Student: Which surface of the target does the binder cover?

Tutor: A mostly helical patch, mixing hydrophobic and charged side chains, on a DUF1127 domain-containing protein from Rhodobacterales. Every structure and binding verdict here comes from computation, not experiment.

Student: The target reads: MANMNTLAPHVSGSTFGQVIIDTIADLRDRRAQRAVYRRVYNELSAMGPRELADIGISRNNIAEIAKQSAYGL

The starting nanobody, numbered sequentially like the target, reads: EVQLVESGGGVVQPGGSLRLSCVASRIPSGLLFAAWYRQTPGNQRDWLATIVILGAAFYADSVKGRFTVSRDNAKNTVYLQMNSLRPEDTALYYCRDGKKPYWGQGTLVTVSS

Structure prediction before any mutation:
């Protein structure tokens, strides 16, 4: 995922437009990942203990589940 | 109203494999959580696995390593891949939206010689 684009382009200047496109795509991906994290976290946090137990989830694991859902491994 | 319909059940031999499907008939915003259960006569439904949208799947100890949950968002479908089936896996299998306690008719899996 991360590459030299956040520090410097590793491609010559002949691809300036592609560097801008790649940077915009990376920012959109990170925003989408954060949105998934927040959605999963908020939805699970709003569930009561019985609803969580019904789907095999402990309240103590909500943050980790949201992290795995958004960012993977 | 959102409905999940199970299918793919059947008769298989011990050690065999079967893939169940859970198709959403109407989910405008997508299914956030889906869960699989099974039930034998005279018993409560047992939770088997849960999958979160785009992400993690969690399993009951009784099926870890043998069952895998996956989803195809383009088809609004959740799958349960069952491998190394045993006679004790014989049951009526259900899928459910993780947030809504609605049950379908289920799909019967029979593991027998």
């Amino acid at each position: 995922m991360a590459n030299m684009n956040t520090l410097a382009p590793h491609v010559s200047g002949s691809t300036f437009g592609q560097v801008i496109i790649d940077t915009i795509a990376d920012l959109r991906d990170r925003r989408a990942q954060r949105a998934v994290y927040r959605r999963v976290y908020n939805e699970l946090s709003a569930m009561g203990p019985r609803e969580l137990a019904d789907i095999g989830i402990s309240r103590n694991n909500i943050a980790e589940i949201a992290k795995q859902s958004a960012y993977g491994l | 109203e959102v409905q999940l319909v199970e299918s793919g059940g059947g008769v298989v031999q011990p050690g065999g494999s079967l893939r169940l499907s859970c198709v959403a008939s109407r989910i405008p915003s997508g299914l956030l959580f889906a869960a699989w259960y099974r039930q034998t006569p005279g018993n409560q439904r047992d939770w088997l696995a849960t999958i979160v949208i785009l992400g993690a799947a969690f399993y009951a100890d009784s099926v870890k390593g043998r069952f895998t949950v996956s989803r195809d968002n383009a088809k609004n479908t959740v799958y349960l891949q069952m491998n190394s089936l045993r006679p004790e896996d014989t049951a009526l299998y259900y899928c459910r939206d993780g947030k809504k306690p609605y049950w379908g008719q289920g799909t019967l899996v029979t593991v027998s010689s």

What happens with binder substitutions Phe33Leu and Thr50Val?

Tutor: Phe33 in CDR1 rests against target Val40, Glu43 and Leu44, while Thr50 in CDR2 hydrogen-bonds to target Ile55's backbone. The variant is a far poorer predicted binder, with no reliable pose. Valine cannot form that bond, and leucine probably covers less helix.

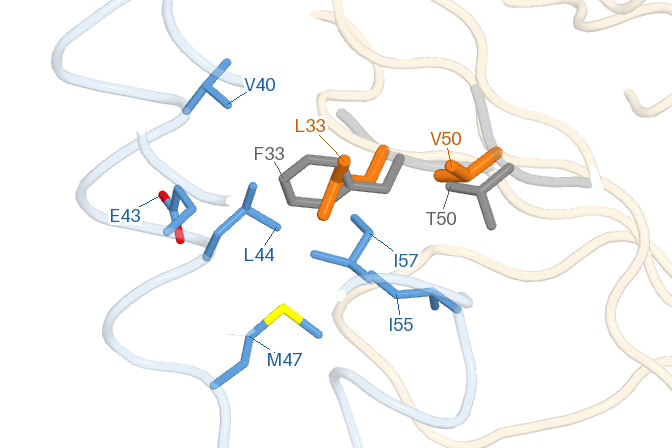
Phe33Leu and Thr50Val near target Val40, Leu44 and Ile55, with old side chains gray, new ones orange and target residues blue. Only one of the repeated predictions is pictured each time, with dashes for its possible hydrogen bonds; the text follows the consensus of the predictions, so the two can differ.

Student: And Leu32Gly with Val52Ser?

Tutor: Leu32 lies against target Arg39 and Glu43; Val52 grazes target Val40, Ile65 and Ser69. The predicted effect is strongly negative. No convincing complex emerges, plausibly because both substitutions remove hydrophobic surface.

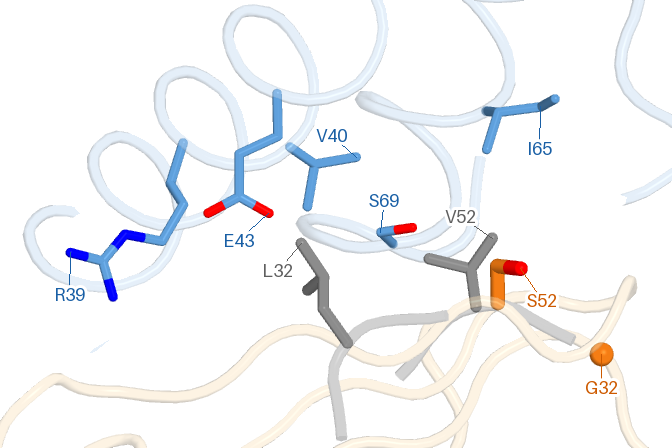
Leu32Gly and Val52Ser near target Arg39, Glu43 and Ile65.

Student: What about Leu32Met and Phe33Trp, both facing target Glu43?

Tutor: They are predicted to be harmless, without displacing the incumbent. Met32 meets target Val40 and Glu43, Trp33 shifts to target Ile55, and binder Lys99 loses its salt bridge to Glu43. Gains and losses may cancel.

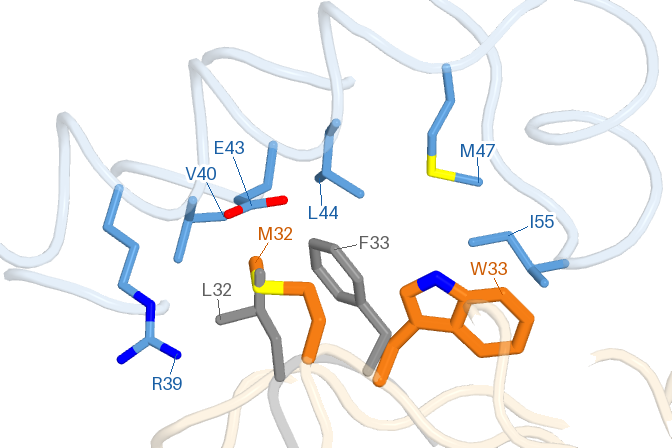
Leu32Met and Phe33Trp near target Val40, Glu43 and Ile55.

Student: How do Ala56Val and Phe58Gln fare in CDR2?

Tutor: Ala56 contacts target Gln68, and Phe58 target Ile65. This is a better predicted binder and becomes the incumbent. Val56 adds target Ser69, while Gln58 keeps Ile65. Valine may fill the space better, though neither substitution is tested alone.

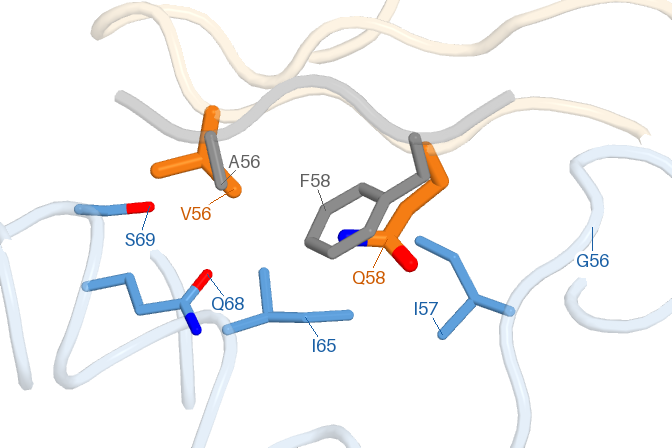
Ala56Val and Phe58Gln near target Ile65, Gln68 and Ser69.

Student: Then Val52Leu with Lys99Leu?

Tutor: Val52 now sits against target Val40, and Lys99 in CDR3 pairs with target Glu43. The result is expected to be a much weaker binder and lacks a dependable pose. Crowding at 52 or the lost charge could be responsible.

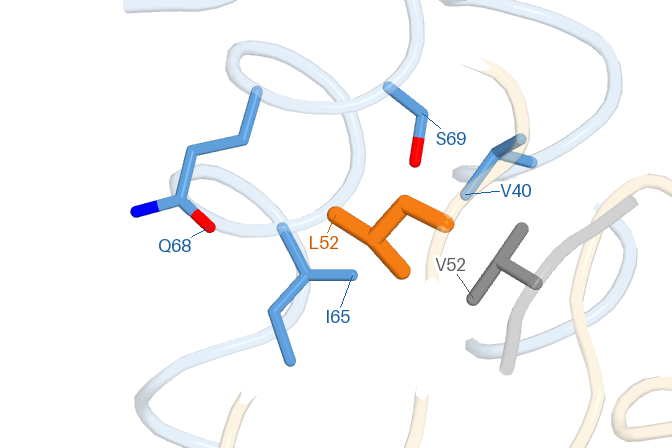
Val52Leu near target Val40 and Ile65.

Student: What of Thr50Met and Val52Ile?

Tutor: Thr50 both touches and hydrogen-bonds to target Ile55; Val52 meets target Val40. The pair is predicted to be very harmful, leaving placement uncertain. Methionine lacks the hydroxyl, and the extra bulk may not fit.

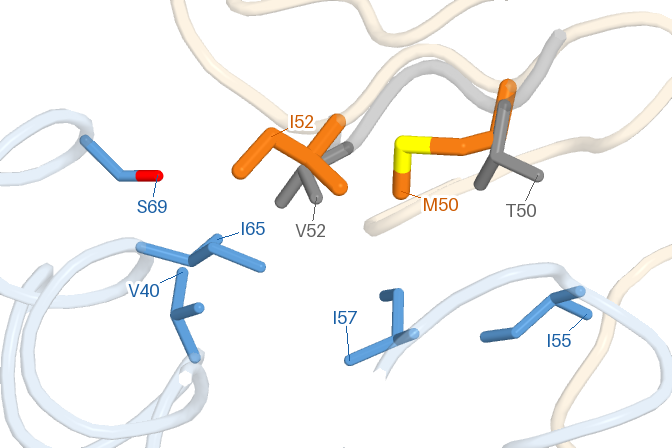
Thr50Met and Val52Ile near target Val40 and Ile55.

Student: And the round with Ala35Trp and Leu54Asp?

Tutor: Ala35 brushes target Ile55, and Leu54 leans on target Val36. A far poorer predicted binder results, with no settled pose. Tryptophan may be too large, and aspartate may suit a hydrophobic neighbour badly.

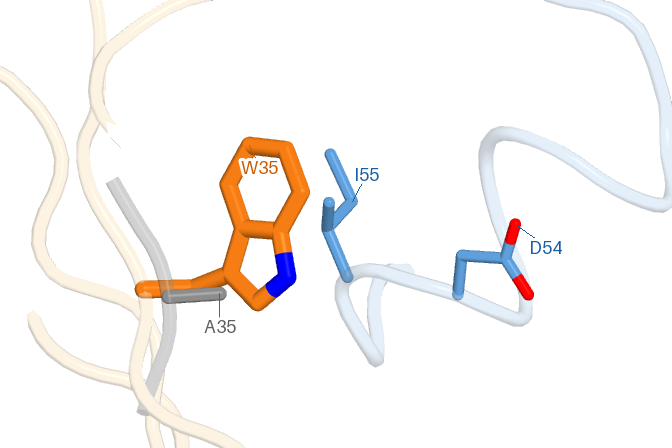
Ala35Trp near target Asp54 and Ile55.

Student: What do Leu32Ile and Thr50Leu do?

Tutor: Leu32 covers target Arg39 and Glu43, while Thr50 holds target Ile55. The predicted effect is sharply negative. There is no trustworthy pose to inspect, but losing threonine's hydrogen bond is again a suspect.

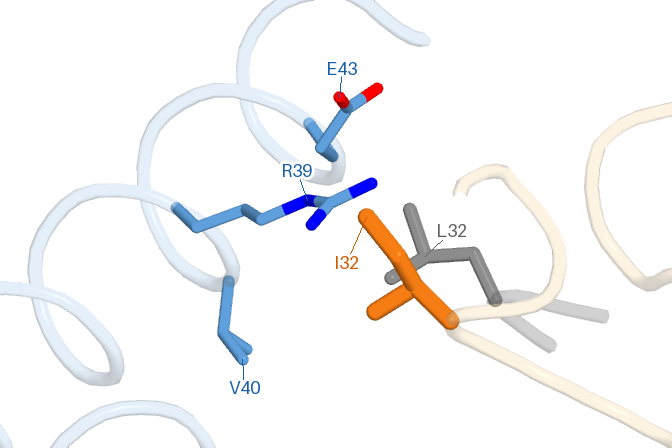
Leu32Ile near target Arg39, Val40 and Glu43.

Student: How about Leu32Pro with Phe33Ser?

Tutor: Together the old residues span target Arg39, Glu43 and Leu44. This is expected to be a far weaker binder, and it finds no clear position. Proline may distort the loop, while serine gives up the aromatic surface.

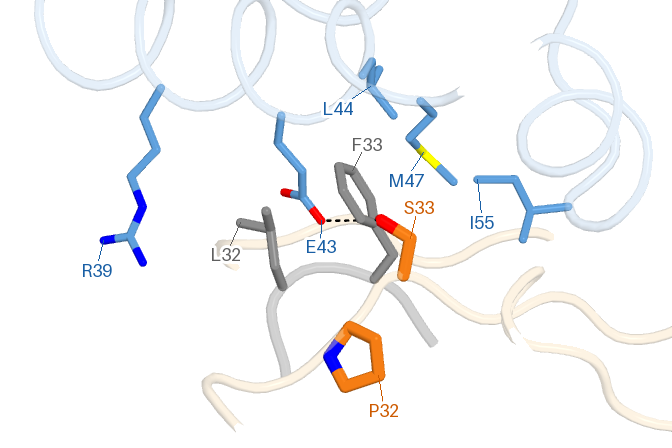
Leu32Pro and Phe33Ser near target Arg39, Glu43 and Leu44.

Student: And Thr50Ser with Gly98Ile?

Tutor: Thr50 bonds to target Ile55; Gly98 skims that residue and target Met47. The substitutions are predicted to be highly harmful, with no credible complex. Serine keeps a hydroxyl, so threonine's methyl may matter too, or isoleucine may crowd the site.

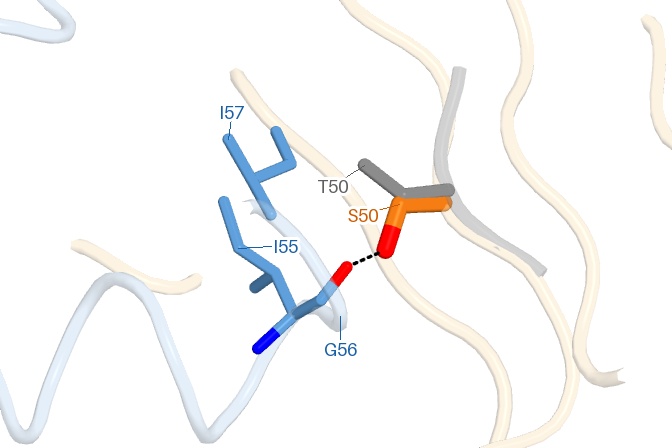
Thr50Ser near target Ile55, Gly56 and Ile57.

Student: What about Thr50Ala and Lys99Arg, where the old residues engage target Ile55 and Glu43, respectively?

Tutor: That makes a much poorer predicted binder, again without a reliable pose. Arginine preserves the charge, so suspicion falls more on losing threonine.

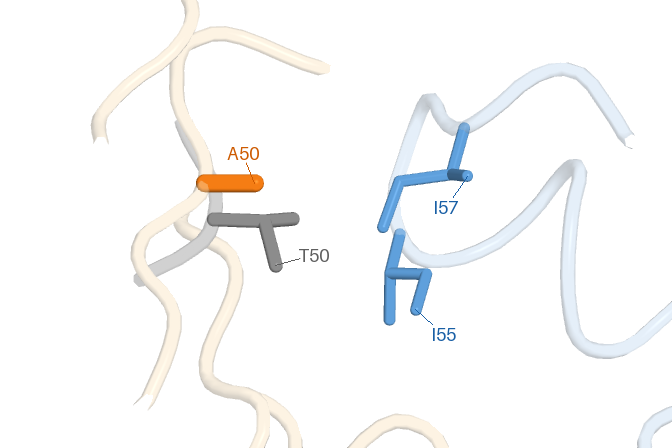
Thr50Ala near target Ile55 and Ile57.

Student: What follows from Gly30Asn and Lys99Leu?

Tutor: Gly30 has no lasting target contact; Lys99 forms the salt bridge with target Glu43. The predicted effect is positive, and both join the incumbent. Neither new residue contacts the target steadily. Binder Leu32 trades target Arg39 for Leu44, binder Phe33 trades target Glu43 and Leu44 for Ile55, and binder Val52 gains target Ile65. These shifts don't clearly explain the gain, but the salt bridge looks dispensable, casting suspicion on Val52Leu earlier.

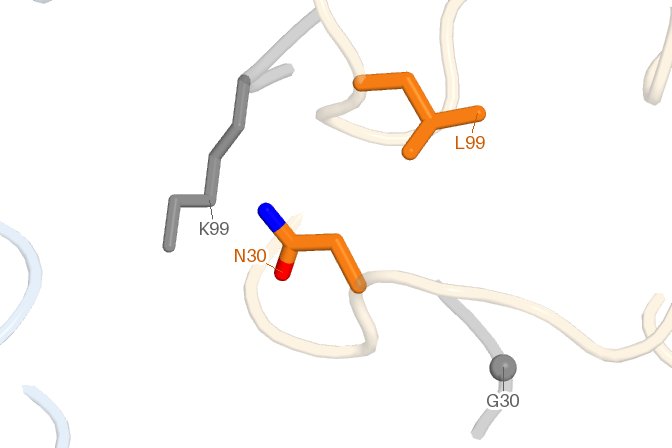
Gly30Asn and Lys99Leu, with the old binder laid onto the new pose and no target residue close enough to draw.

Student: And Leu32Asp with Gly98Val?

Tutor: Leu32 now touches target Val40, Glu43 and Leu44; Gly98 has no steady partner. This is expected to be a weaker binder, although Asp32 forms a salt bridge with target Arg39 and Val98 reaches target Met47 and Ile55. Losing leucine's hydrophobic coverage may outweigh both.

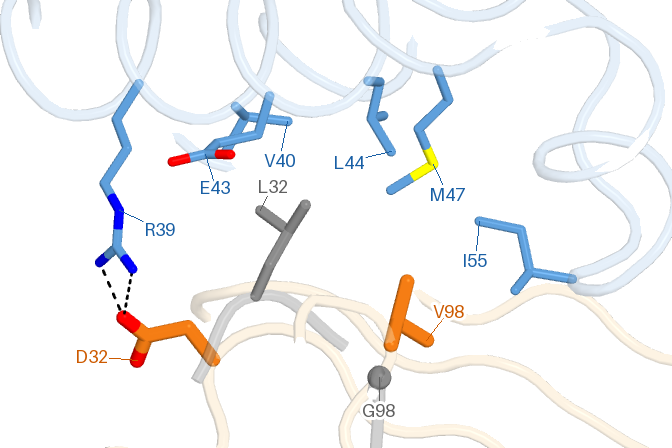
Leu32Asp and Gly98Val near target Arg39, Met47 and Ile55.

Student: What if Gly98Val comes with Leu54Gly?

Tutor: Neither old residue steadily touches the target in the incumbent. The pair is predicted to be helpful and is carried forward. Val98 settles against target Ile55, and Gly54 grazes target Ser69. Binder Leu32 moves from target Leu44 back to Arg39, and binder Phe33 from target Ile55 to Val40 and Glu43. Valine plausibly suits its hydrophobic neighbour, though glycine may contribute by relaxing CDR2.

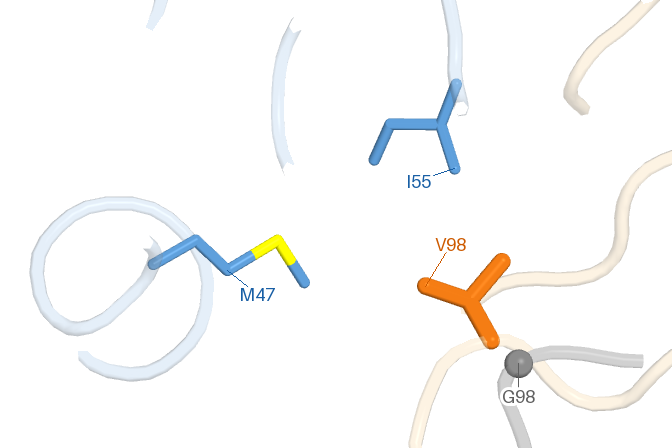
Gly98Val near target Met47 and Ile55.

Student: How do Val56Trp and Val98Leu fare?

Tutor: Val56 contacts target Gln68 and Ser69, and Val98 target Ile55. The predicted effect is negative. Leu98 keeps its partner, but Trp56 moves to target Ile57 and Ile65. Framework residues Tyr37 and Trp47 lose their hydrogen bonds to the backbone of target Asp54 and Ile55, suggesting that the added bulk displaces the binder.

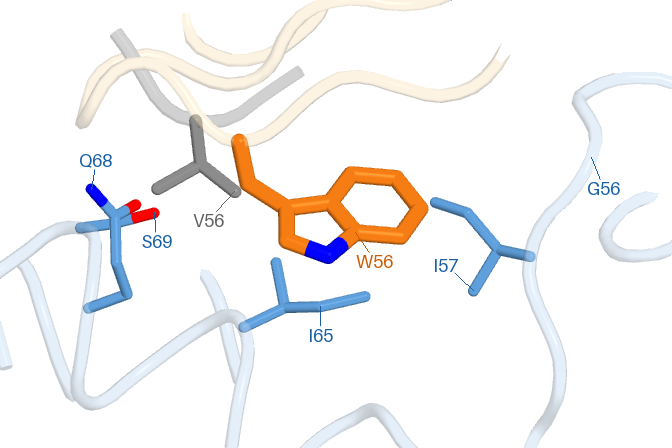
Val56Trp near target Ile57, Ile65, Gln68 and Ser69.

Student: And Leu32Asp with Phe33Leu?

Tutor: Leu32 rests on target Arg39; Phe33 spans target Val40, Glu43, Leu44 and Met47. The variant is a poorer predicted binder. Asp32 pairs with Arg39 but approaches the like-charged Glu43, and Leu33 retains only Leu44. Repulsion and reduced coverage may both contribute.

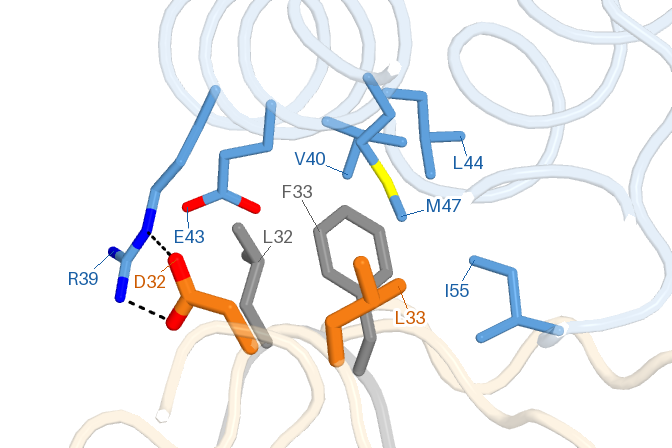
Leu32Asp and Phe33Leu near target Arg39, Glu43 and Leu44.

Student: Which design is best overall?

Tutor: The one carrying Gly30Asn, Leu54Gly, Ala56Val, Phe58Gln, Gly98Val and Lys99Leu. It is a far better predicted binder than the start, with moderate confidence in its interface. It reads: EVQLVESGGGVVQPGGSLRLSCVASRIPSNLLFAAWYRQTPGNQRDWLATIVIGGVAQYADSVKGRFTVSRDNAKNTVYLQMNSLRPEDTALYYCRDVLKPYWGQGTLVTVSS

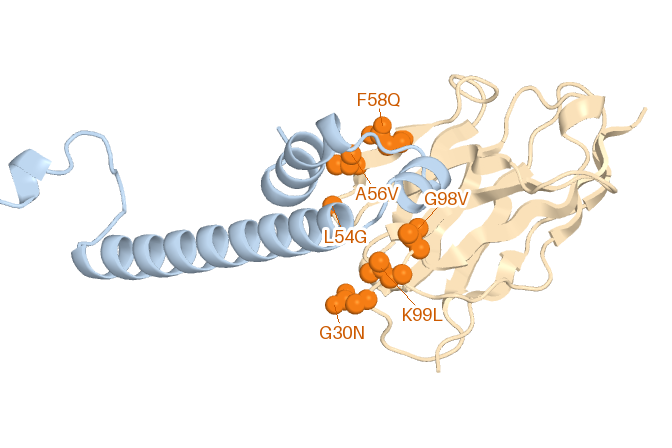
The final complex, with the target pale blue, the binder pale orange and side chains that differ from the start as orange spheres.

Student: So what does this target want from a binder?

Tutor: The predictions favor hydrogen bonds to the backbone of target Asp54 and Ile55, supplied by binder Tyr37, Trp47 and Thr50, amid hydrophobic packing. On the binder, that means leucine at 32 against target Arg39, phenylalanine at 33 across the helix around target Leu44, and compact valines at 52, 56 and 98 against target Val40, Gln68 and Ile55, respectively. Binder Ile53 adds a backbone hydrogen bond to target Ser69, and binder Leu99 lies against target Glu43 without needing a charge.

Because substitutions come in pairs, individual blame is inferred. Still, the predictions disfavor replacing binder Thr50, shrinking Phe33, putting aspartate at 32, or introducing tryptophan at 35 or 56.